# Nanobody swaps against a clan AA aspartic protease

Target, clan AA aspartic protease from Bacteroidales bacterium: MIVKIPFQIIELESQSYHIVVDGKVDGIKLAFIIDTGASRTIIDKCYAEKLEKLPFGTETPMATGLSAEQIPVELYNISLLKLKDVPFKDVQVLTADLNPINEVYSKITGKKIGGLIGCDFLMKNIKTIDFKGKCLKVSKEK

Starting nanobody, with residues numbered sequentially along the chain: QVQLVESGGGLVQAGGSLRLSCAASGSISSYVKMGWYRQAPGKQRELVAAIYSSGIIYYADSVKGRFTLSRDNAKNTVYLQMNSLKPEDTAVYYCNVMGNYEYWGQGTQVTVSS

Backbone model:
Amino acid sequence: MIVKIPFQIIELESQSYHIVVDGKVDGIKLAFIIDTGASRTIIDKCYAEKLEKLPFGTETPMATGLSAEQIPVELYNISLLKLKDVPFKDVQVLTADLNPINEVYSKITGKKIGGLIGCDFLMKNIKTIDFKGKCLKVSKEK
Amino acid sequence: QVQLVESGGGLVQAGGSLRLSCAASGSISSYVKMGWYRQAPGKQRELVAAIYSSGIIYYADSVKGRFTLSRDNAKNTVYLQMNSLKPEDTAVYYCNVMGNYEYWGQGTQVTVSS
């Protein structure tokens, strides 16, 4: 069974298009950019306060003694992520400060972005991005 | 293993230009953001410019119209073209890349003389 999640295409500047889906993180309404250029899904850190923090695999920082500082990014679990009304349970996310994105995005569009949906989520959960139909397609088990 | 290699800093007179570059040596398995922070003595580190994986580019108000961020996708390299430099731009500039890990360069000094 194919479930369709409708999305909006928003032009940020001339020919700079973004796919946006309204949804919820554990009941809190947020908007998400669908970002095939991101390997990991990100939620704005301001929403992480009540999320379950997960252990992130730790590597010994730079046993080689090389110069770049490497800090594990914090990993969280969203118990229930909804894209429109379609639920996804136990979604792992990283956090980042999305204020800089929203200074650009909200000024032009009036819409506030709460997260970036990356390829980790897309590969696991999404069958198709249909640009003409303006929807994500999800295979549901019978 | 990833190392960030920064270059392009130095001493320049007010009104001049510099171009910073930051190359990731090695494979970055993922990224969300690449960009530049700066820290002047006695001040907090501030975000100067960043490009997100979505293609959105941010500039701090203090540098808009003077600084231009660009990226070479094939090389995982980000550049900061700094024009019309002011003494207030004097700081250590740090490359930052965020993905599964957050990476920081060691910093490159930019000094703008009046």
């Amino acid at each position: 069974m194919i479930v369709k999640i409708p999305f909006q295409i928003i032009e940020l500047e001339s020919q700079s298009y973004h796919i946006v889906v309204d949804g919820k993180v554990d009941g809190i309404k947020l908007a998400f950019i669908i970002d095939t250029g991101a390997s990991r899904t990100i939620i704005d850190k301001c929403y992480a306060e009540k999320l379950e923090k997960l252990p992130f695999g730790t590597e010994t920082p730079m046993a080689t003694g090389l110069s770049a500082e490497q800090i594990p990014v914090e990993l969280y679990n969203i118990s229930l992520l909804k894209l429109k009304d379609v639920p996804f349970k136990d979604v792992q996310v990283l956090t980042a400060d999305l204020n800089p994105i929203n200074e650009v995005y909200s000024k032009i569009t009036g819409k506030k972005i709460g997260g970036l949906i990356g390829c980790d989520f897309l590969m696991k959960n999404i069958k198709t991005i249909d640009f003409k139909g303006k929807c994500l397609k999800v295979s549901k088990e019978k | 293993q990833v190392q960030l290699v920064e270059s392009g800093g130095g001493l320049v007179q007010a009104g001049g230009s510099l171009r910073l570059s930051c190359a990731a040596s090695g494979s970055i398995s993922s990224y969300v953001k690449m960009g530049w922070y700066r820290q002047a003595p006695g001040k907090q580190r501030e975000l100067v410019a960043a490009i997100y994986s979505s293609g959105i580019i941010y500039y701090a108000d203090s540098v808009k119209g003077r600084f231009t961020l660009s990226r070479d996708n094939a090389k995982n390299t980000v550049y900061l073209q700094m024009n019309s430099l002011k003494p207030e731009d004097t700081a250590v500039y740090y490359c930052n890349v965020m993905g599964n890990y957050e990476y920081w360069g060691q910093g490159t000094q930019v000094t703008v003389s009046s």

All the structures and binding outcomes described here were computed, and none was measured in an experiment.

## Round 1: I56L

The I56L variant was predicted to bind the target less avidly than the incumbent, here the starting design, so I56 stayed. This CDR2 residue sat in a mostly greasy patch of the target, against L12, H18, I101, V104 and Y105. Leucine is just as hydrophobic and about the same size, differing mainly in where its side chain branches. The model did not settle on a reliable placement for the variant, so there were no new contacts to compare, and the reason for the drop stays open.

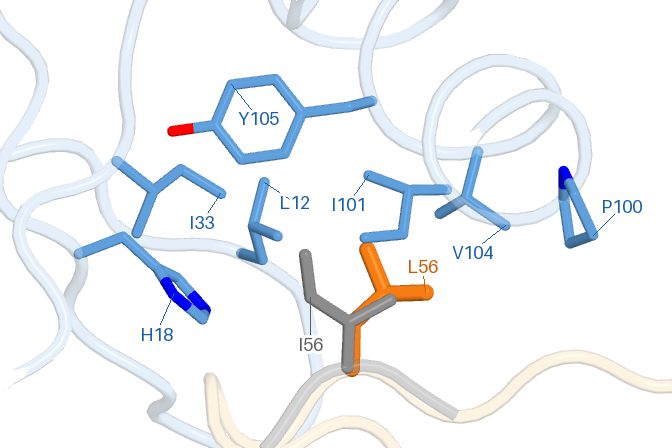
Close-up of I56L, with the old side chain in gray, the new one in orange and target residues L12, H18, I33, P100, I101, V104 and Y105 in blue. Dashes in these pictures mark polar contacts in a single prediction; a bond that most other predictions lack is treated as absent in the text.

## Round 2: S54I

The binder bearing S54I was predicted to engage the target more tightly than the incumbent did, and the swap was carried forward. In CDR2, S54 had offered only backbone hydrogen bonds, to the target's H18 and D35. I54 kept the one to H18, lost the one to D35, and laid its side chain against target residues I33, D35, I101 and L116. The likely reason is that a greasy side chain suited a largely greasy patch better than a small polar one. The gain came despite two apparent costs: the binder's N100 lost its backbone pairing with V73, and the binder's D61 came near E103, another negative charge.

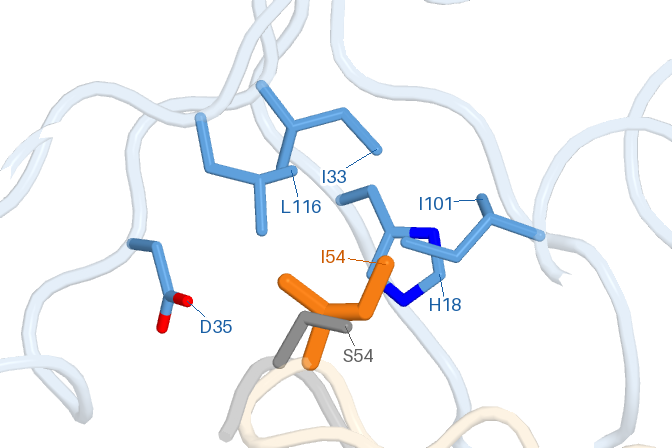
Close-up of S54I with target residues H18, I33, D35, I101 and L116.

## Round 3: E102D

Grafting E102D onto the incumbent was predicted to leave its grip on the target about unchanged, and E102 was retained. This CDR3 residue met the target through its backbone, which paired with the backbone of I71. Aspartate is one carbon shorter than glutamate but carries the same negative charge, and the pairing with I71 survived the swap. Since the recorded contact did not involve the side chain, it is reasonable to infer that shortening it had little to disturb.

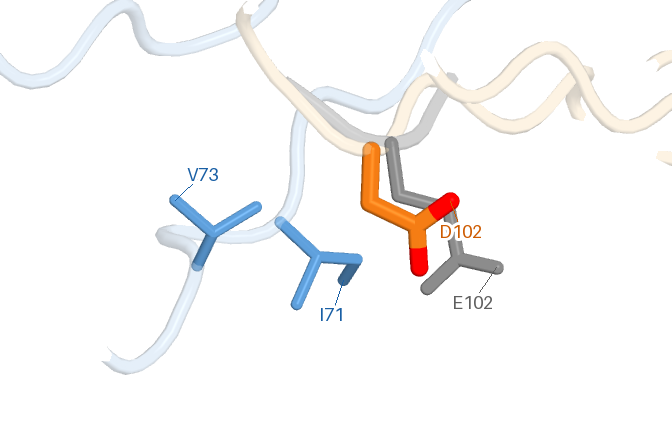
Close-up of E102D with target residues I71 and V73.

## Round 4: S53H

With S53H, the binder was predicted to hold the target less firmly, and S53 was kept. Serine at this CDR2 position made a hydrogen bond to the target's D35. Histidine gave that up and rested against G37 instead. Nearby, the binder's I54 lost its contact with L116, although D61 also moved out of E103's neighborhood, which should have eased a repulsion. The likeliest reading is that the larger ring was a poor replacement for a small side chain already bonded to D35.

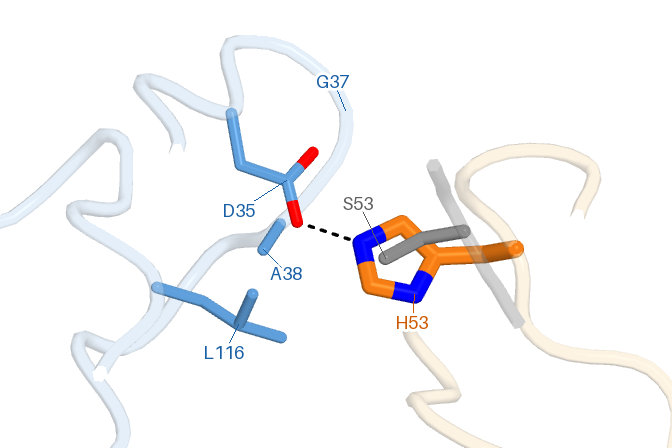
Close-up of S53H with target residues D35, G37, A38 and L116.

## Round 5: Y103W

Provided Y103W was present, the binder's hold on the target was expected to stay about the same, so the incumbent did not change. Y103, in CDR3, lay against the target's Q70. Tryptophan, a larger aromatic, kept that contact and added a hydrogen bond to Q70. Elsewhere, the binder's S30 picked up a hydrogen bond to S39, and its Q106 touched S67. These additions brought no clear predicted gain, and the contacts do not say why.

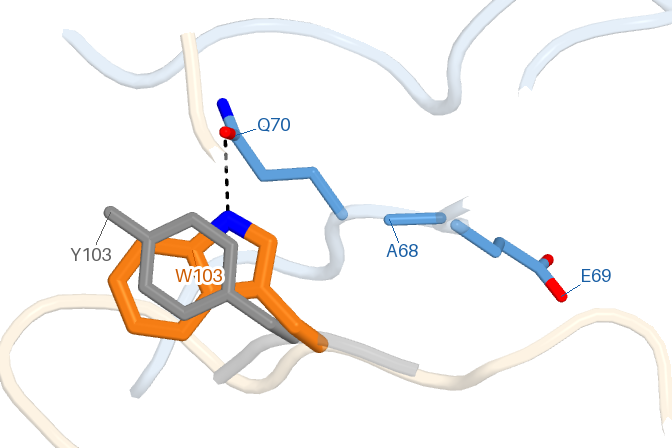
Close-up of Y103W with target residues A68, E69 and Q70.

## Round 6: S53I

Relative to the incumbent, S53I was predicted to strongly disfavor complex formation with the target, and it was dropped. The swap returned to the CDR2 serine whose hydrogen bond reached D35. Isoleucine is bulkier and cannot make a side-chain hydrogen bond, so losing that polar link is a plausible part of the large drop. The model gave no dependable pose for the variant, however, so where I53 would have gone is unknown.

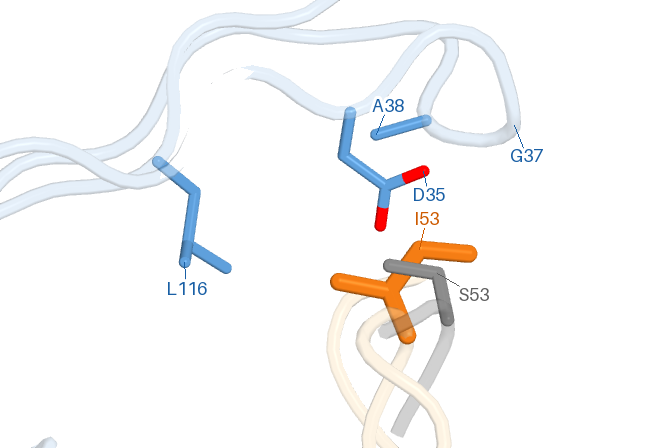
Close-up of S53I with target residues D35, G37, A38 and L116.

## Round 7: S30T

The S30T variant was predicted to bind the target about as well as the incumbent, which therefore stood. In CDR1, the side chain of S30 made a hydrogen bond to the backbone of the target's S39. Threonine keeps the hydroxyl and adds a methyl group. In the model it lay against S39 without the hydrogen bond. The swap thus seems to have traded one modest contact for another with the same target residue, which fits a result near level.

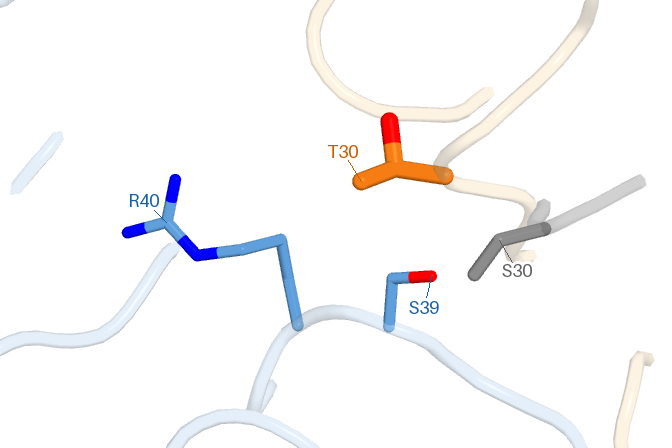
Close-up of S30T, with the old binder laid onto the new pose, and target residues S39 and R40.

## Round 8: V32I

The binder bearing V32I was predicted to engage the target more tightly than the incumbent did, and it became the new incumbent, alongside S54I. V32, in CDR1, rested on the target's I42, and I32 did the same. Isoleucine is one carbon larger than valine and equally greasy, so a fuller contact with I42 may account for the gain. The binder's D61 also no longer sat near the like-charged E103, which could have helped as well. The contacts cannot separate the two effects.

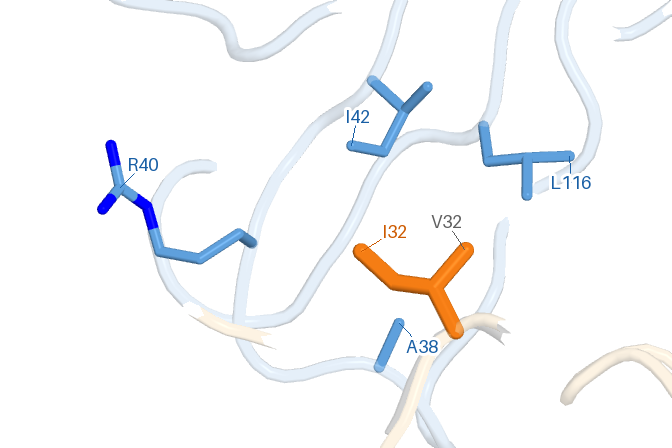
Close-up of V32I with target residues A38, R40, I42 and L116.

## Round 9: N100E

Grafting N100E onto the incumbent was predicted to improve its grip on the target, and this swap too was carried forward. In CDR3, N100 had only leaned on the target's R40. E100 formed a salt bridge with R40, touched F56 and L94, and regained the backbone pairing with V73 that had gone missing in round 2. Placing a negative charge beside the target's positive one is the simplest explanation, though the restored pairing may have contributed.

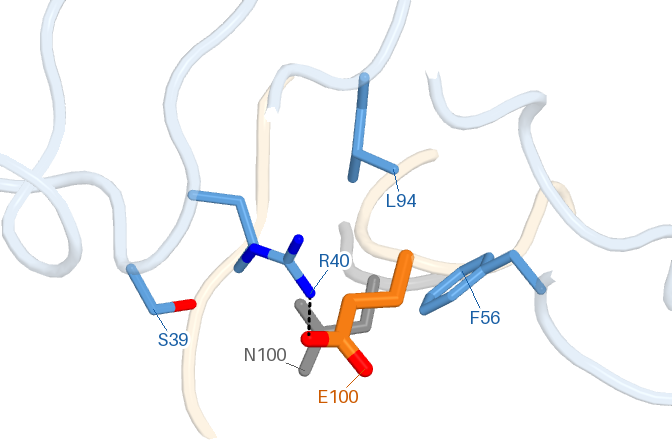
Close-up of N100E with target residues S39, R40, F56 and L94.

## Round 10: M98F

With M98F, the binder was predicted to hold the target less firmly, and M98 remained. This CDR3 methionine nestled against the target's V73 and A96, and phenylalanine met the same two residues. What changed lay around it: the binder's E100 lost its contacts with F56 and L94, and its Y101 lost I71. One inference is that the rigid aromatic ring was harder to accommodate than the flexible methionine, at its neighbors' expense.

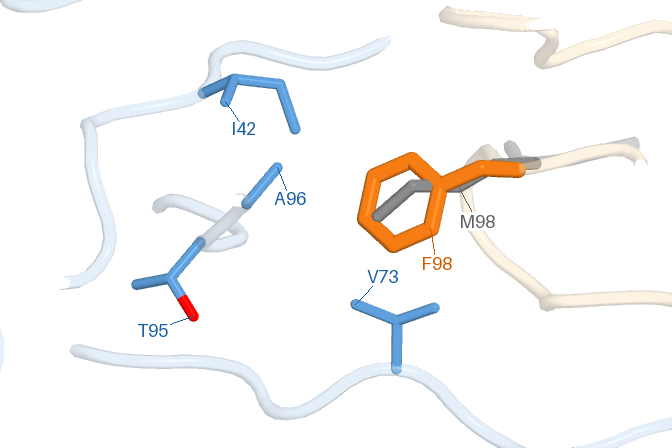
Close-up of M98F with target residues I42, V73, T95 and A96.

## Round 11: Y103L

Provided Y103L was present, the binder's hold on the target was expected to loosen, so Y103 stayed. Tyrosine at this CDR3 position lay against the target's Q70. Leucine lost that contact and only grazed E69. Other contacts went too: the binder's L4 with A68, Y58 with E103, and E100 with F56. A purely greasy side chain has no polar group to offer the amide of Q70 or the charge of E69, which probably made it a poor fit here.

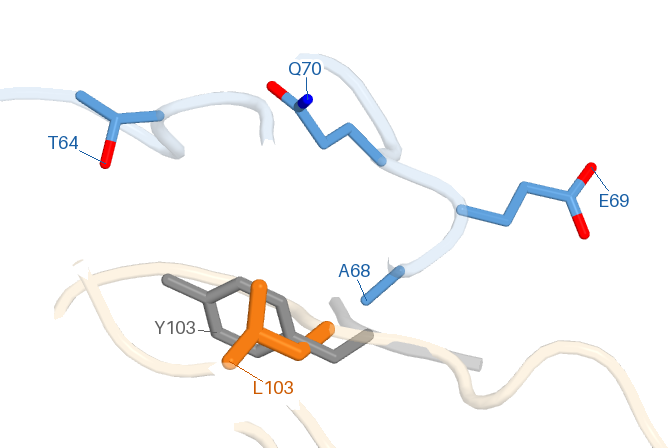
Close-up of Y103L with target residues T64, A68, E69 and Q70.

## Round 12: S53Y

Relative to the incumbent, S53Y was predicted to strongly disfavor complex formation with the target, and S53 was kept once more. Tyrosine carries a hydroxyl, as serine does, but on a far larger aromatic side chain. The serine's hydrogen bond to D35 was not recovered in any pose the model could stand behind. Size is the natural suspect, since a hydroxyl alone did not rescue the position, but without a trustworthy pose that remains an inference.

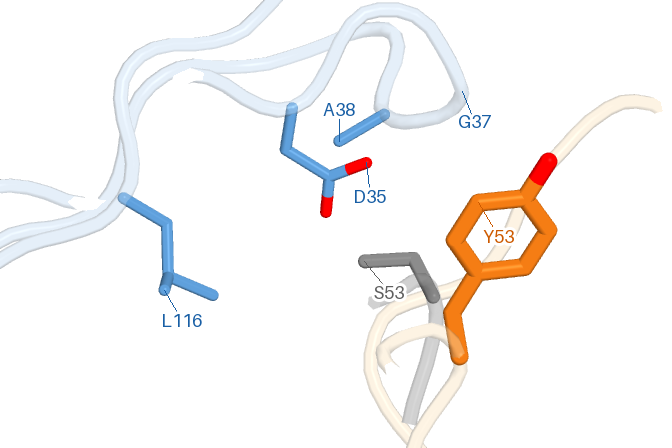
Close-up of S53Y with target residues D35, G37, A38 and L116.

## Round 13: E100A

The E100A variant was predicted to bind the target far less avidly than the incumbent, and E100 was retained. Alanine removed the salt bridge with R40, the contacts with F56 and L94, and the backbone pairing with V73, leaving a backbone hydrogen bond to S39. The binder's Y101 gained P61 but lost Q70, W104 newly touched E69 and I71, and L4 let go of A68. K64 also moved away from the like-charged K107. Losing both the charge and the reach of glutamate probably outweighed the new contacts.

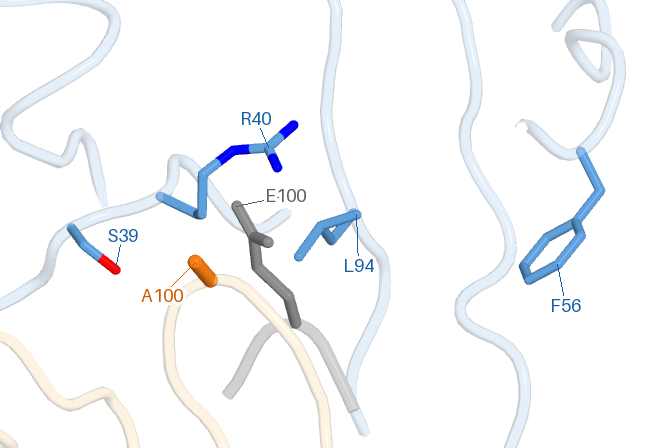
Close-up of E100A with target residues S39, R40, F56 and L94.

## Round 14: Y31A

The binder bearing Y31A was predicted to engage the target about as tightly as the incumbent did, so nothing was carried forward. Y31, in CDR1, had made only a glancing contact with the target's G37, and A31 made no lasting one. The binder's L4 also lost its touch on A68, without a clear predicted penalty. Trimming a large aromatic to a methyl group seems to have cost little because the tyrosine had been doing little at the interface.

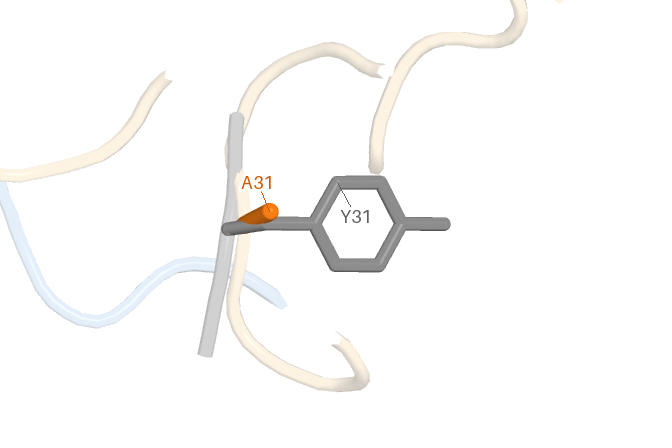
Close-up of Y31A, where no target residue is close enough to be drawn.

## Round 15: Y103T

Grafting Y103T onto the incumbent was predicted to leave its grip on the target about unchanged, and Y103 stayed. Threonine is much smaller than tyrosine, yet it kept contact with the target's Q70 and added a hydrogen bond to it. Tryptophan had also held on to Q70 and come out level, whereas leucine had lost it and fared worse. Contact with this polar residue therefore seems to matter more than the size of the side chain making it.

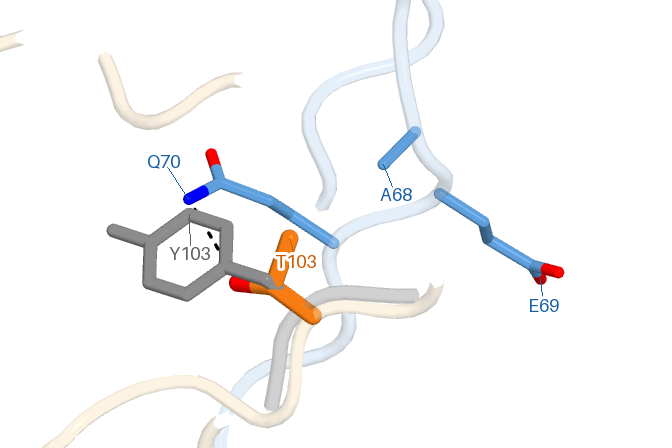
Close-up of Y103T with target residues A68, E69 and Q70.

## Round 16: E100R

With E100R, the binder was predicted to hold the target less firmly, and E100 was kept. The swap reversed the charge in CDR3: the salt bridge with the target's R40 gave way to two positive charges near each other, and the contacts with F56 and L94 vanished. The backbone pairing with V73 survived, so that pairing alone was not enough to preserve the predicted binding. Repulsion from R40 is the likely reason for the loss.

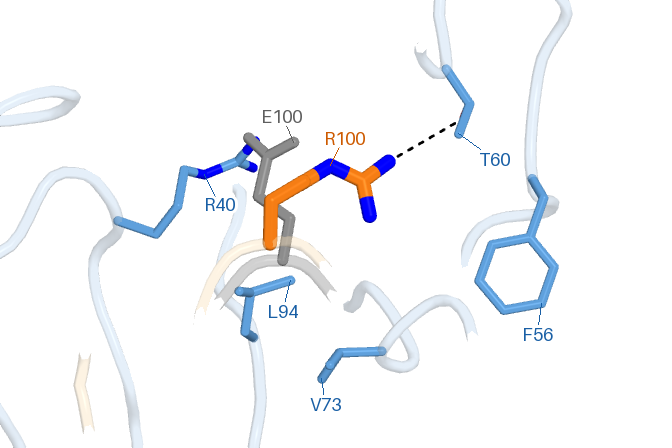
Close-up of E100R with target residues R40, F56, T60, V73 and L94.

## Round 17: Y58P

Relative to the incumbent, Y58P was predicted to leave complex formation with the target about unaffected, so Y58 remained. In CDR2, the tyrosine rested against the target's P100 and E103. Proline, smaller and not aromatic, kept P100 and exchanged E103 for V104. One modest contact replaced another, which fits the level result and suggests that this position did not depend on an aromatic ring.

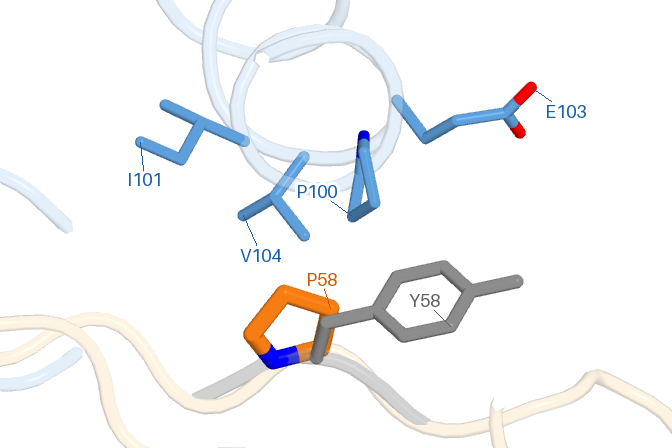
Close-up of Y58P with target residues P100, I101, E103 and V104.

## The best design

The best design was the one from round 9, which carried S54I, V32I and N100E together. It was predicted to bind far better than the starting nanobody, and the model was moderately confident in its interface.

Final nanobody: QVQLVESGGGLVQAGGSLRLSCAASGSISSYIKMGWYRQAPGKQRELVAAIYSIGIIYYADSVKGRFTLSRDNAKNTVYLQMNSLKPEDTAVYYCNVMGEYEYWGQGTQVTVSS

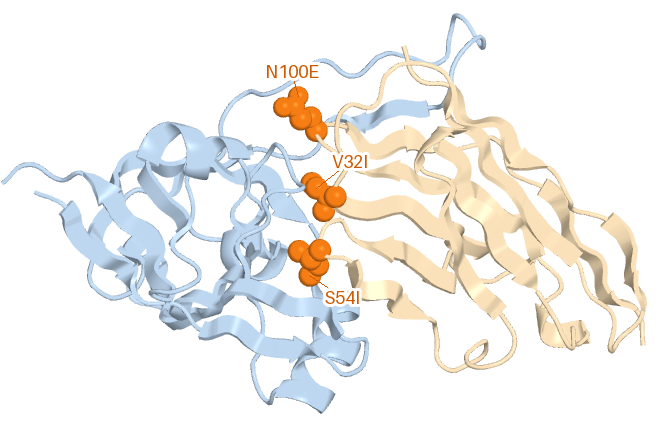
The whole final complex, with the target in pale blue, the binder in pale orange, and the side chains that differ from the start as orange spheres.

## What this target wants from a binder

The predictions favor a binder that matches greasy patches with branched aliphatic side chains and meets charge with its opposite. In CDR2, position 54 favored isoleucine over serine, near the target's I33, I101 and L116. Position 56 favored isoleucine over leucine, though no contact explains that preference. In CDR1, position 32 favored isoleucine over valine against I42, with some doubt because a nearby charge clash was relieved at the same time.

Position 53 calls for something small and polar. Serine bonded to D35, while histidine, isoleucine and tyrosine were all predicted to do worse, so bulk is best avoided there. Position 100 favors a negative charge facing R40: glutamate was predicted to beat asparagine, arginine and alanine. Alanine's larger drop shows that charge is not the whole story, since reach and backbone pairing changed with it.

At position 103, the side chain should keep hold of Q70. Tyrosine, tryptophan and threonine came out about level, and leucine did not. Methionine was favored over phenylalanine at position 98. Positions 30, 31, 58 and 102 each tolerated the one swap tried, which makes them reasonable places to vary a design, though one swap apiece is thin evidence.